The target was the N-terminal SAM-like domain of a phage integrase from Bacillota. Its binding site was a largely helical surface of tyrosines, small polar residues and basic side chains.

Target sequence: MKRGFKIEEDALAWEKSYKEHCKKDMSKSFGEFYKNYESDIRPRIKESTWRTKEYVVKYKILPYFKDMPMSSIKPLDVLKWQNGLLEMHNKKGNELSGTYLKTIQSQLSAIFNHAVRYYDLNGNPVKKAGQ

Starting minibinder, 94 residues: SSLMEEAKEKIDKKLEKAHKEIDEVEKENGGDEKSAVADIDDILQKVFDELAEIVKKFVFEEAARNPDGHDVSYDEDYIFDIMDQFFGKYDDDQ

Structure prediction before any mutation:
């Protein structure tokens, strides 16, 4: 027991500030941040739309980005990921369609825009630098 | 407004149908996740192409009803940006 009544109030204020700082710390992995994104966005999205987003993230986005710290993801990482998508083929041996590719990329961009807007990330690496 | 709500309803119905098909694929493929993912990719590709056509029709109908609407750009990027709005990517409106 190291603090009295006023010290307890200060400790509670410090704990609240520390927890808020940790929530906004963008050194956390993309996979961990996606849990925040889900919690923030899921209530605002119709079920069918959310299921589609969830599928795209799970099978097209997370395999590449899951363990990368949010703040470490650079436009070059996105470019390499995009090249990987271009090499994917369906059961018939055809490349993924242009509209589907754009949709997948848009979902990644939406997650980064959310981080920029609400979690103080410096920029969206999916968009061009300076743009 | 009523054109936007019509497009939104058509989009929702297409997505609901697609996910019923996805449910069937997941049920039929049991433990073969790679095969299920490939089938689901095909379903989603088809539905996104259909969504783009719904949006294209919406854009043409809006332009026809608005006296100033003939200045609306009609390219793939513009159609896709509108499709994203209907798809529920509301953070990208900014």
């Amino acid at each position: 027991m190291k603090r009295g009544f006023k010290i307890e109030e200060d400790a509670l204020a410090w704990e609240k500030s520390y927890k808020e700082h940790c929530k906004k710390d963008m050194s956390k992995s993309f996979g961990e941040f996606y849990k925040n994104y889900e919690s923030d966005i899921r209530p605002r999205i119709k079920e069918s739309t959310w299921r589609t987003k969830e599928y795209v993230v799970k099978y097209k986005i997370l395999p590449y980005f899951k363990d990368m710290p949010m703040s470490s993801i650079k436009p070059l990482d996105v470019l390499k990921w995009q090249n990987g998508l271009l090499e994917m083929h369906n059961k018939k041996g055809n490349e993924l369609s242009g509209t589907y590719l754009k949709t997948i990329q848009s979902q990644l961009s939406a997650i980064f825009n959310h981080a920029v807007r609400y979690y103080d990330l410096n920029g969206n690496p999916v968009k061009k630098a300076g743009q | 407004s009523s054109l936007m709500e019509e497009a939104k309803e058509k989009i929702d119905k297409k997505l609901e149908k697609a996910h019923k098909e996805i449910d069937e694929v997941e049920k039929e493929n049991g433990g073969d996740e790679k095969s299920a993912v490939a089938d689901i990719d095909d379903i989603l590709q088809k539905v996104f192409d259909e969504l783009a056509e719904i949006v294209k029709k919406f854009v043409f109908e809006e332009a026809a009803r608005n006296p100033d609407g003939h200045d609306v750009s009609y390219d793939e990027d513009y159609i896709f940006d509108i499709m994203d709005q209907f798809f529920g990517k509301y953070d990208d409106d900014q």

All structures and binding outcomes described here were computed, not measured. Each variant was made from the best design so far, termed the reference, and compared with it.

## Variant 1: E76D and K89R

Should E76D and K89R be adopted, the target would be expected to be held about equally tightly. Shortening binder residue 76 in helix 3 removed its salt bridge to target K102, while residue 89 in the binder's tail still only grazed the target. The starting design remained the reference.

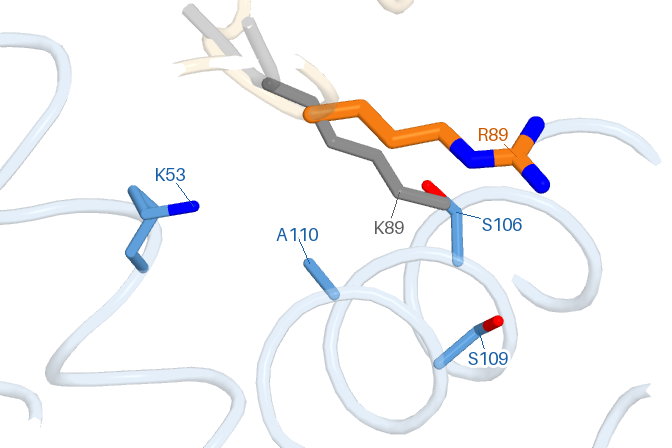
K89R near target K53, S106, S109 and A110, with the old side chain gray, the new one orange and target residues blue. These views use one predicted model apiece and draw its polar contacts as dashes; only those that persist from model to model count as bonds in the text.

## Variant 2: L44F and Q45E

In the L44F/Q45E variant, predicted recognition of the target was better. In binder helix 2, L44 had contacted only target Y100, whereas F44 also reached T52 and Y55. E45 kept the glutamine's contacts with target L96, Y100 and the S97 backbone, and added packing against S97. The larger ring plausibly filled the space between the tyrosines better, although neither substitution was tested alone. This variant became the reference.

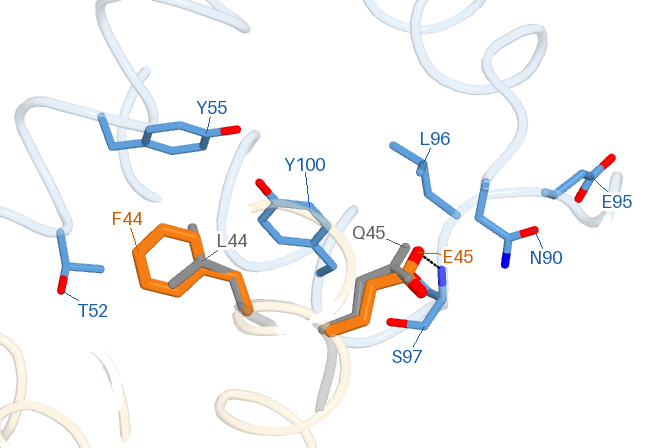
L44F and Q45E with target T52, Y55, L96, S97 and Y100.

## Variant 3: D12W and D92W

The D12W and D92W changes seemed to do little to predicted binding. In binder helix 1, W12 still lay against target K46 but could not form the aspartate's salt bridge. Tail residue 92 lost a marginal contact with target Y118. Neither substitution was kept.

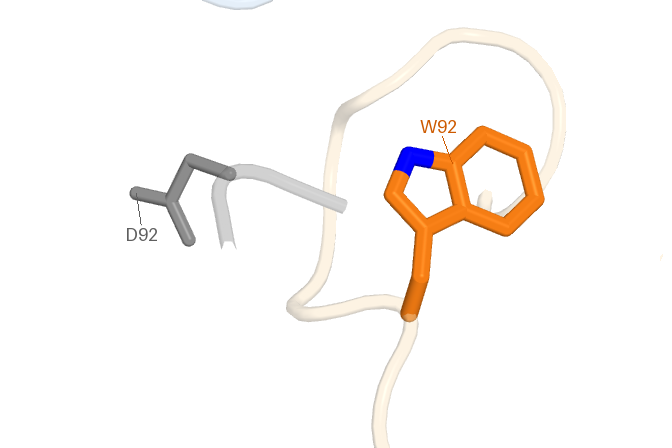
D92W, with the old binder overlaid on the new pose and no target residue near enough to draw.

## Variant 4: F48I and D84E

With F48I and D84E introduced, predicted affinity fell sharply. In binder helix 2, F48 had rested against target T52, Y100 and T103; isoleucine exchanged T52 for T99. E84 in helix 3 preserved the hydrogen bond to target S106, making loss of the ring the likelier cause. The pair was discarded.

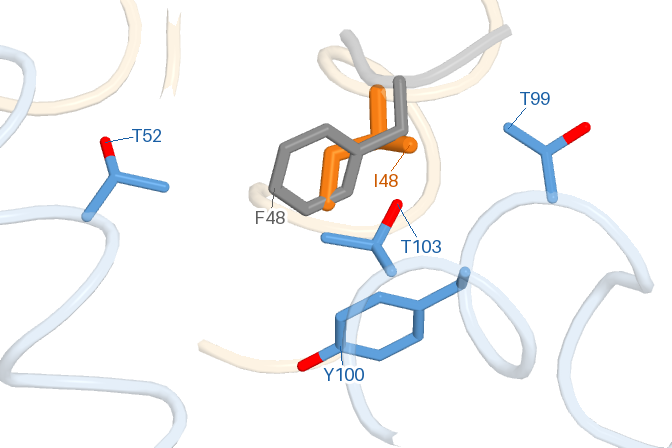
F48I with target T52, T99, Y100 and T103.

## Variant 5: H19W and D41L

For the binder carrying H19W and D41L, modelled association was strongly disfavored relative to the reference. W19 in helix 1 retained hydrogen bonds to target S48 and T52. L41 in helix 2 touched target Y59 but forfeited the aspartate's salt bridge to K60 and hydrogen bonds to Y55 and Y100. Losing this polar network probably mattered, though the bulky tryptophan may have contributed. The reference was retained.

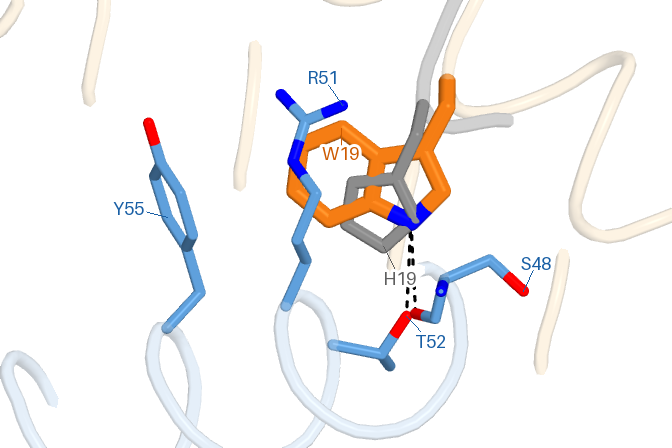
H19W with target S48, R51, T52 and Y55.

## Variant 6: E26I and F87M

If E26I and F87M were adopted, the target was predicted to be held more tightly. Binder residue 26 in helix 1 made no stable target contact in either form. In helix 3, F87 had lain against target T49, T52 and Q107, whereas M87 bonded to T49 through its backbone. The binder's K89, Y90 and D91 gained contacts with target S106, R44 and A110, respectively, so the pair may have helped the tail settle. Both substitutions entered the reference.

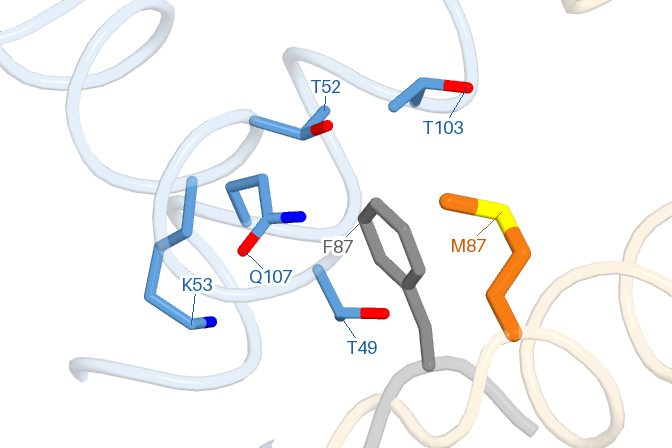
F87M with target T49, T52, K53, T103 and Q107.

## Variant 7: L15Q and E76S

In the L15Q/E76S variant, computed recognition was poorer. In binder helix 1, Q15 hydrogen-bonded to target T49, which leucine had only brushed, while S76 replaced the salt bridge to target K102 with a hydrogen bond. The tail lost contacts with target S106, A110 and N113, perhaps outweighing the new bond. Neither substitution was carried forward.

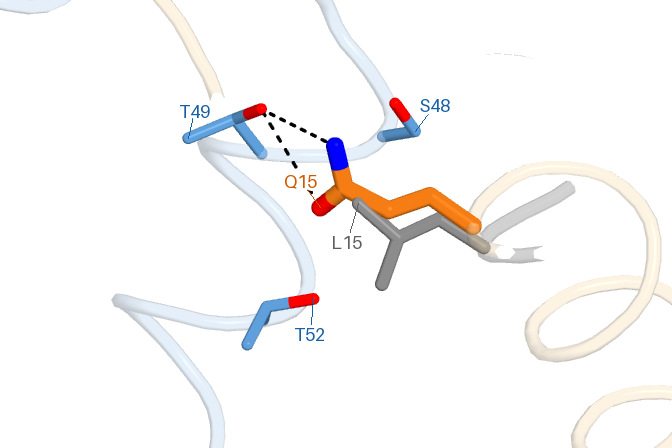
L15Q with target S48, T49 and T52.

## Variant 8: V37Y and F48Q

The V37Y and F48Q changes seemed to hurt predicted binding severely. In helix 2, binder Y37 gained a hydrogen bond to target K60 but lost valine's backbone bond to Y55. Binder Q48 bonded to target T103 and no longer reached T52. The new polar contacts apparently could not replace the original fit, and the reference stood.

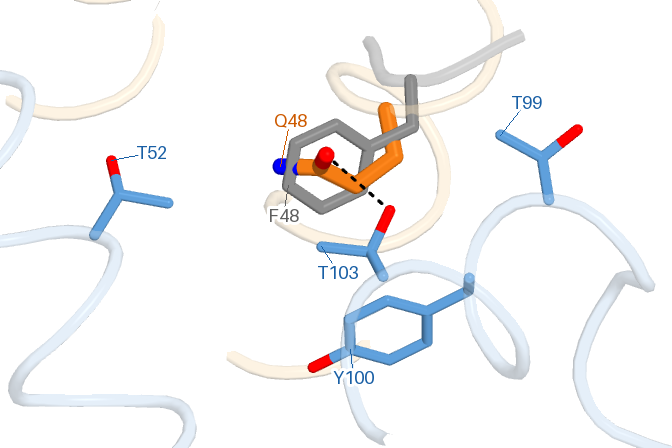
F48Q with target T52, T99, Y100 and T103.

## Variant 9: F80M and D84Q

With F80M and D84Q introduced, predicted affinity held roughly steady. In binder helix 3, F80 had covered target K102, T103 and S106, whereas methionine met T99 and K102. Q84 lost the hydrogen bond to target S106, suggesting that this bond was dispensable. The reference was unchanged.

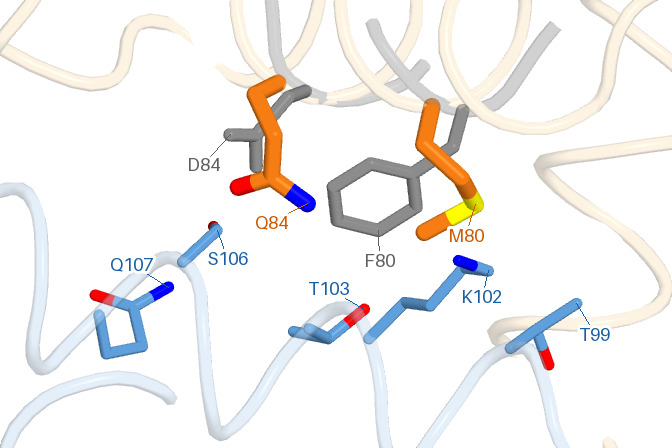
F80M and D84Q with target T99, K102, T103, S106 and Q107.

## Variant 10: F80M and D84E

For the binder carrying F80M and D84E, computed association was on par with the reference. M80 kept the ring's contacts with target K102 and T103, and E84 maintained the bond to S106. A flexible hydrophobic side chain again appeared sufficient at binder position 80, but the pair was not adopted.

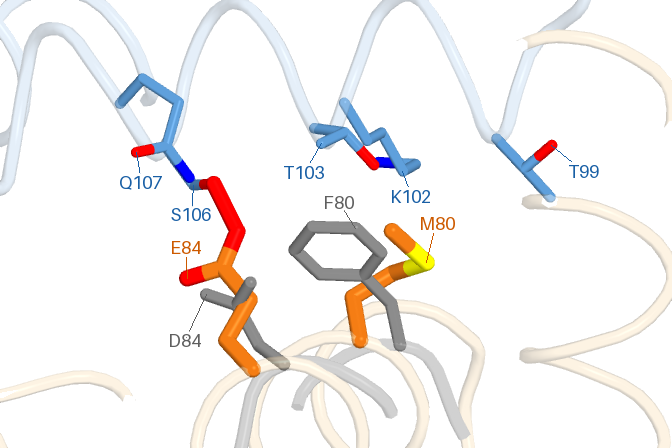
F80M and D84E with target T99, K102, T103, S106 and Q107.

## Variant 11: E33Y and F48S

Should E33Y and F48S be adopted, a much weaker hold on the target would be expected. In helix 2, binder Y33 stayed against target Y59 but lost the glutamate's hydrogen bond to it and the salt bridge to K58. Binder S48 bonded to target T103 without reaching T52. Lost charge pairing and lost bulk could both have contributed, and the variant was set aside.

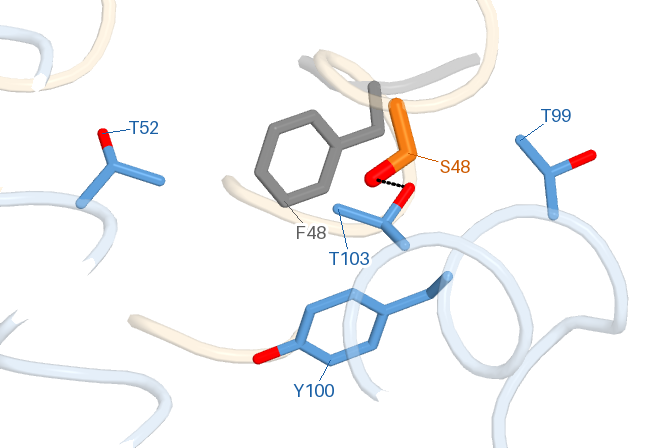
F48S with target T52, T99, Y100 and T103.

## Variant 12: D39N and F48Q

In the D39N/F48Q variant, predicted recognition was poorer. N39 in binder helix 2 traded a salt bridge to target K91 for a hydrogen bond and packing, and Q48 again lacked the contact with target T52. The decline was milder than in variant 8, suggesting that V37Y had added a cost there. The reference was kept.

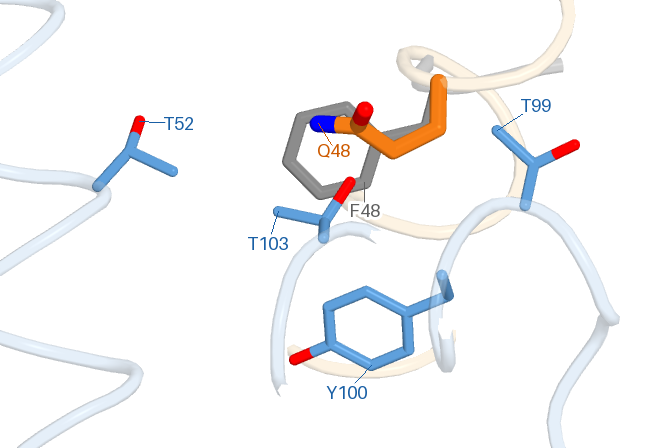
F48Q beside target T52, T99, Y100 and T103.

## Variant 13: D12Y and V37Y

The D12Y and V37Y changes seemed to hurt modelled binding greatly. Binder Y12 lost the salt bridge to target K46, while binder Y37 again engaged target K60 and gave up its backbone bond to Y55. Because variant 3 had tolerated losing that salt bridge, the bulk at position 37 was the more probable cause. Both substitutions were dropped.

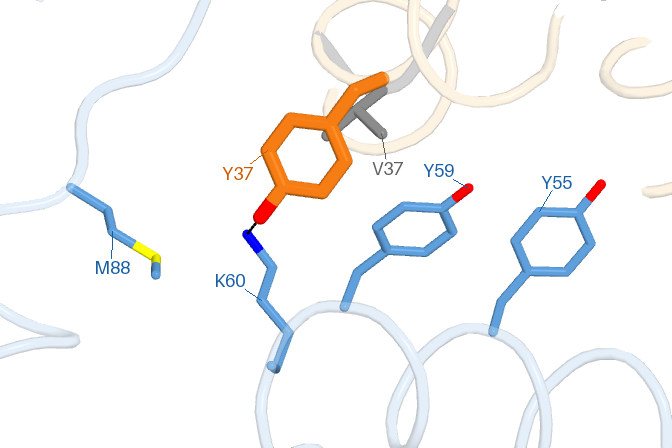
V37Y with target Y55, Y59, K60 and M88.

## Variant 14: V37I and D39L

With V37I and D39L introduced, computed affinity was essentially unchanged. Binder I37, branched like valine, preserved the backbone bond to target Y55 and the contact with Y59. L39 gave up the salt bridge to target K91, possibly offset by a new one between binder D42 and target K92. The reference stayed in place.

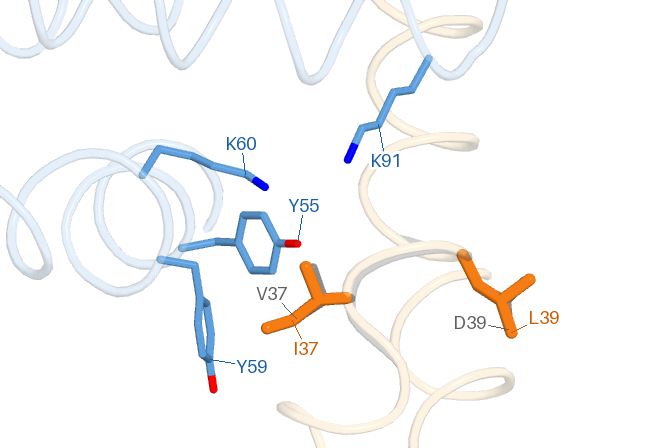
V37I and D39L with target Y55, Y59, K60 and K91.

## Variant 15: L15K and D91E

For the binder carrying L15K and D91E, predicted association was disfavored relative to the reference. Binder K15 engaged target S48 and T49 more closely than leucine had, but E91 lost the aspartate's contacts with target A110 and N113. Neighboring tail residues also lost contacts. As in variant 7, a polar residue 15 accompanied a looser tail, so either substitution could have been responsible. Neither was retained.

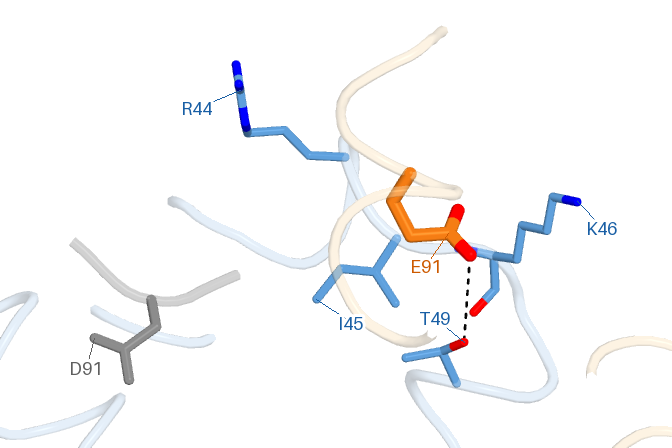
D91E near target R44, I45, K46 and T49, with the old binder overlaid on the new pose.

## Variant 16: D12G and A38G

If D12G and A38G were adopted, the target was predicted to be held about as tightly. Binder G12 lost the salt bridge to target K46, and G38 in helix 2 only skimmed target K91, against which alanine had rested. Both contacts appeared peripheral, and the reference was kept.

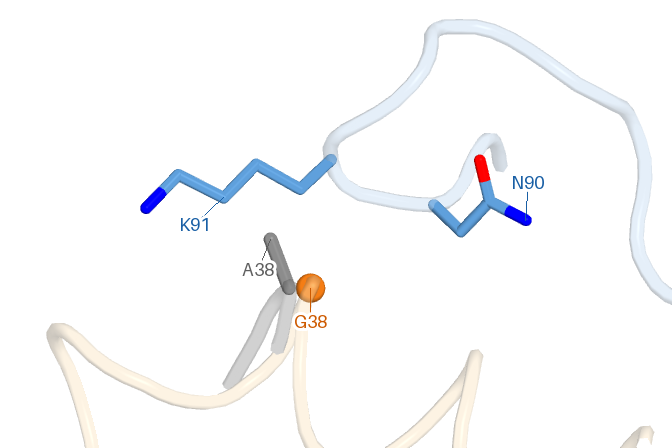
A38G with target N90 and K91.

## Final design and target preferences

The best design was variant 6, which carried E26I, L44F, Q45E and F87M. It was predicted to bind far better than the starting design, with a confidently modelled interface.

Final sequence: SSLMEEAKEKIDKKLEKAHKEIDEVIKENGGDEKSAVADIDDIFEKVFDELAEIVKKFVFEEAARNPDGHDVSYDEDYIFDIMDQFMGKYDDDQ

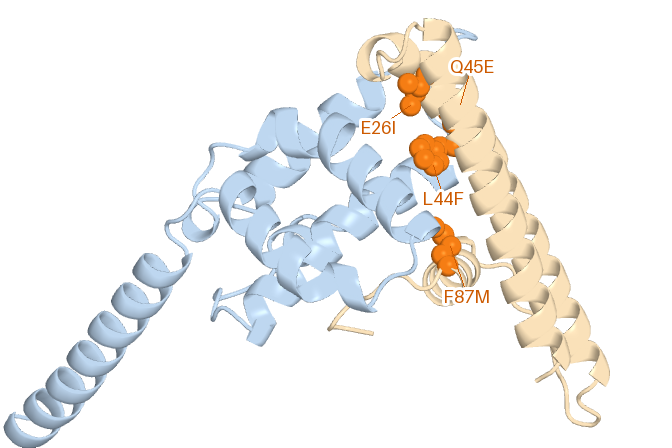
The final complex, with the target pale blue, the binder pale orange and side chains that differ from the start shown as orange spheres.

Because substitutions came in pairs, preferences at single positions remained inferences. The predictions favored an aromatic center, with binder F44 and F48 covering target T52, Y55, Y100 and T103. Around it, they favored retaining acidic binder residues 33 and 41 opposite target K58 and K60, histidine at 19 against target S48 and T52, and valine or isoleucine at 37 against target Y59. Binder E45, I26 and M87 belonged to the favored pairs, and the best design laid its tail along target R44, S106, A110 and N113.

Binder positions 12, 38, 39, 80 and 84 tolerated some change. The predictions argued against smaller or polar replacements for binder F48, tyrosine at 37, polar residues at 15, and the H19W/D41L pair, even where these made new contacts.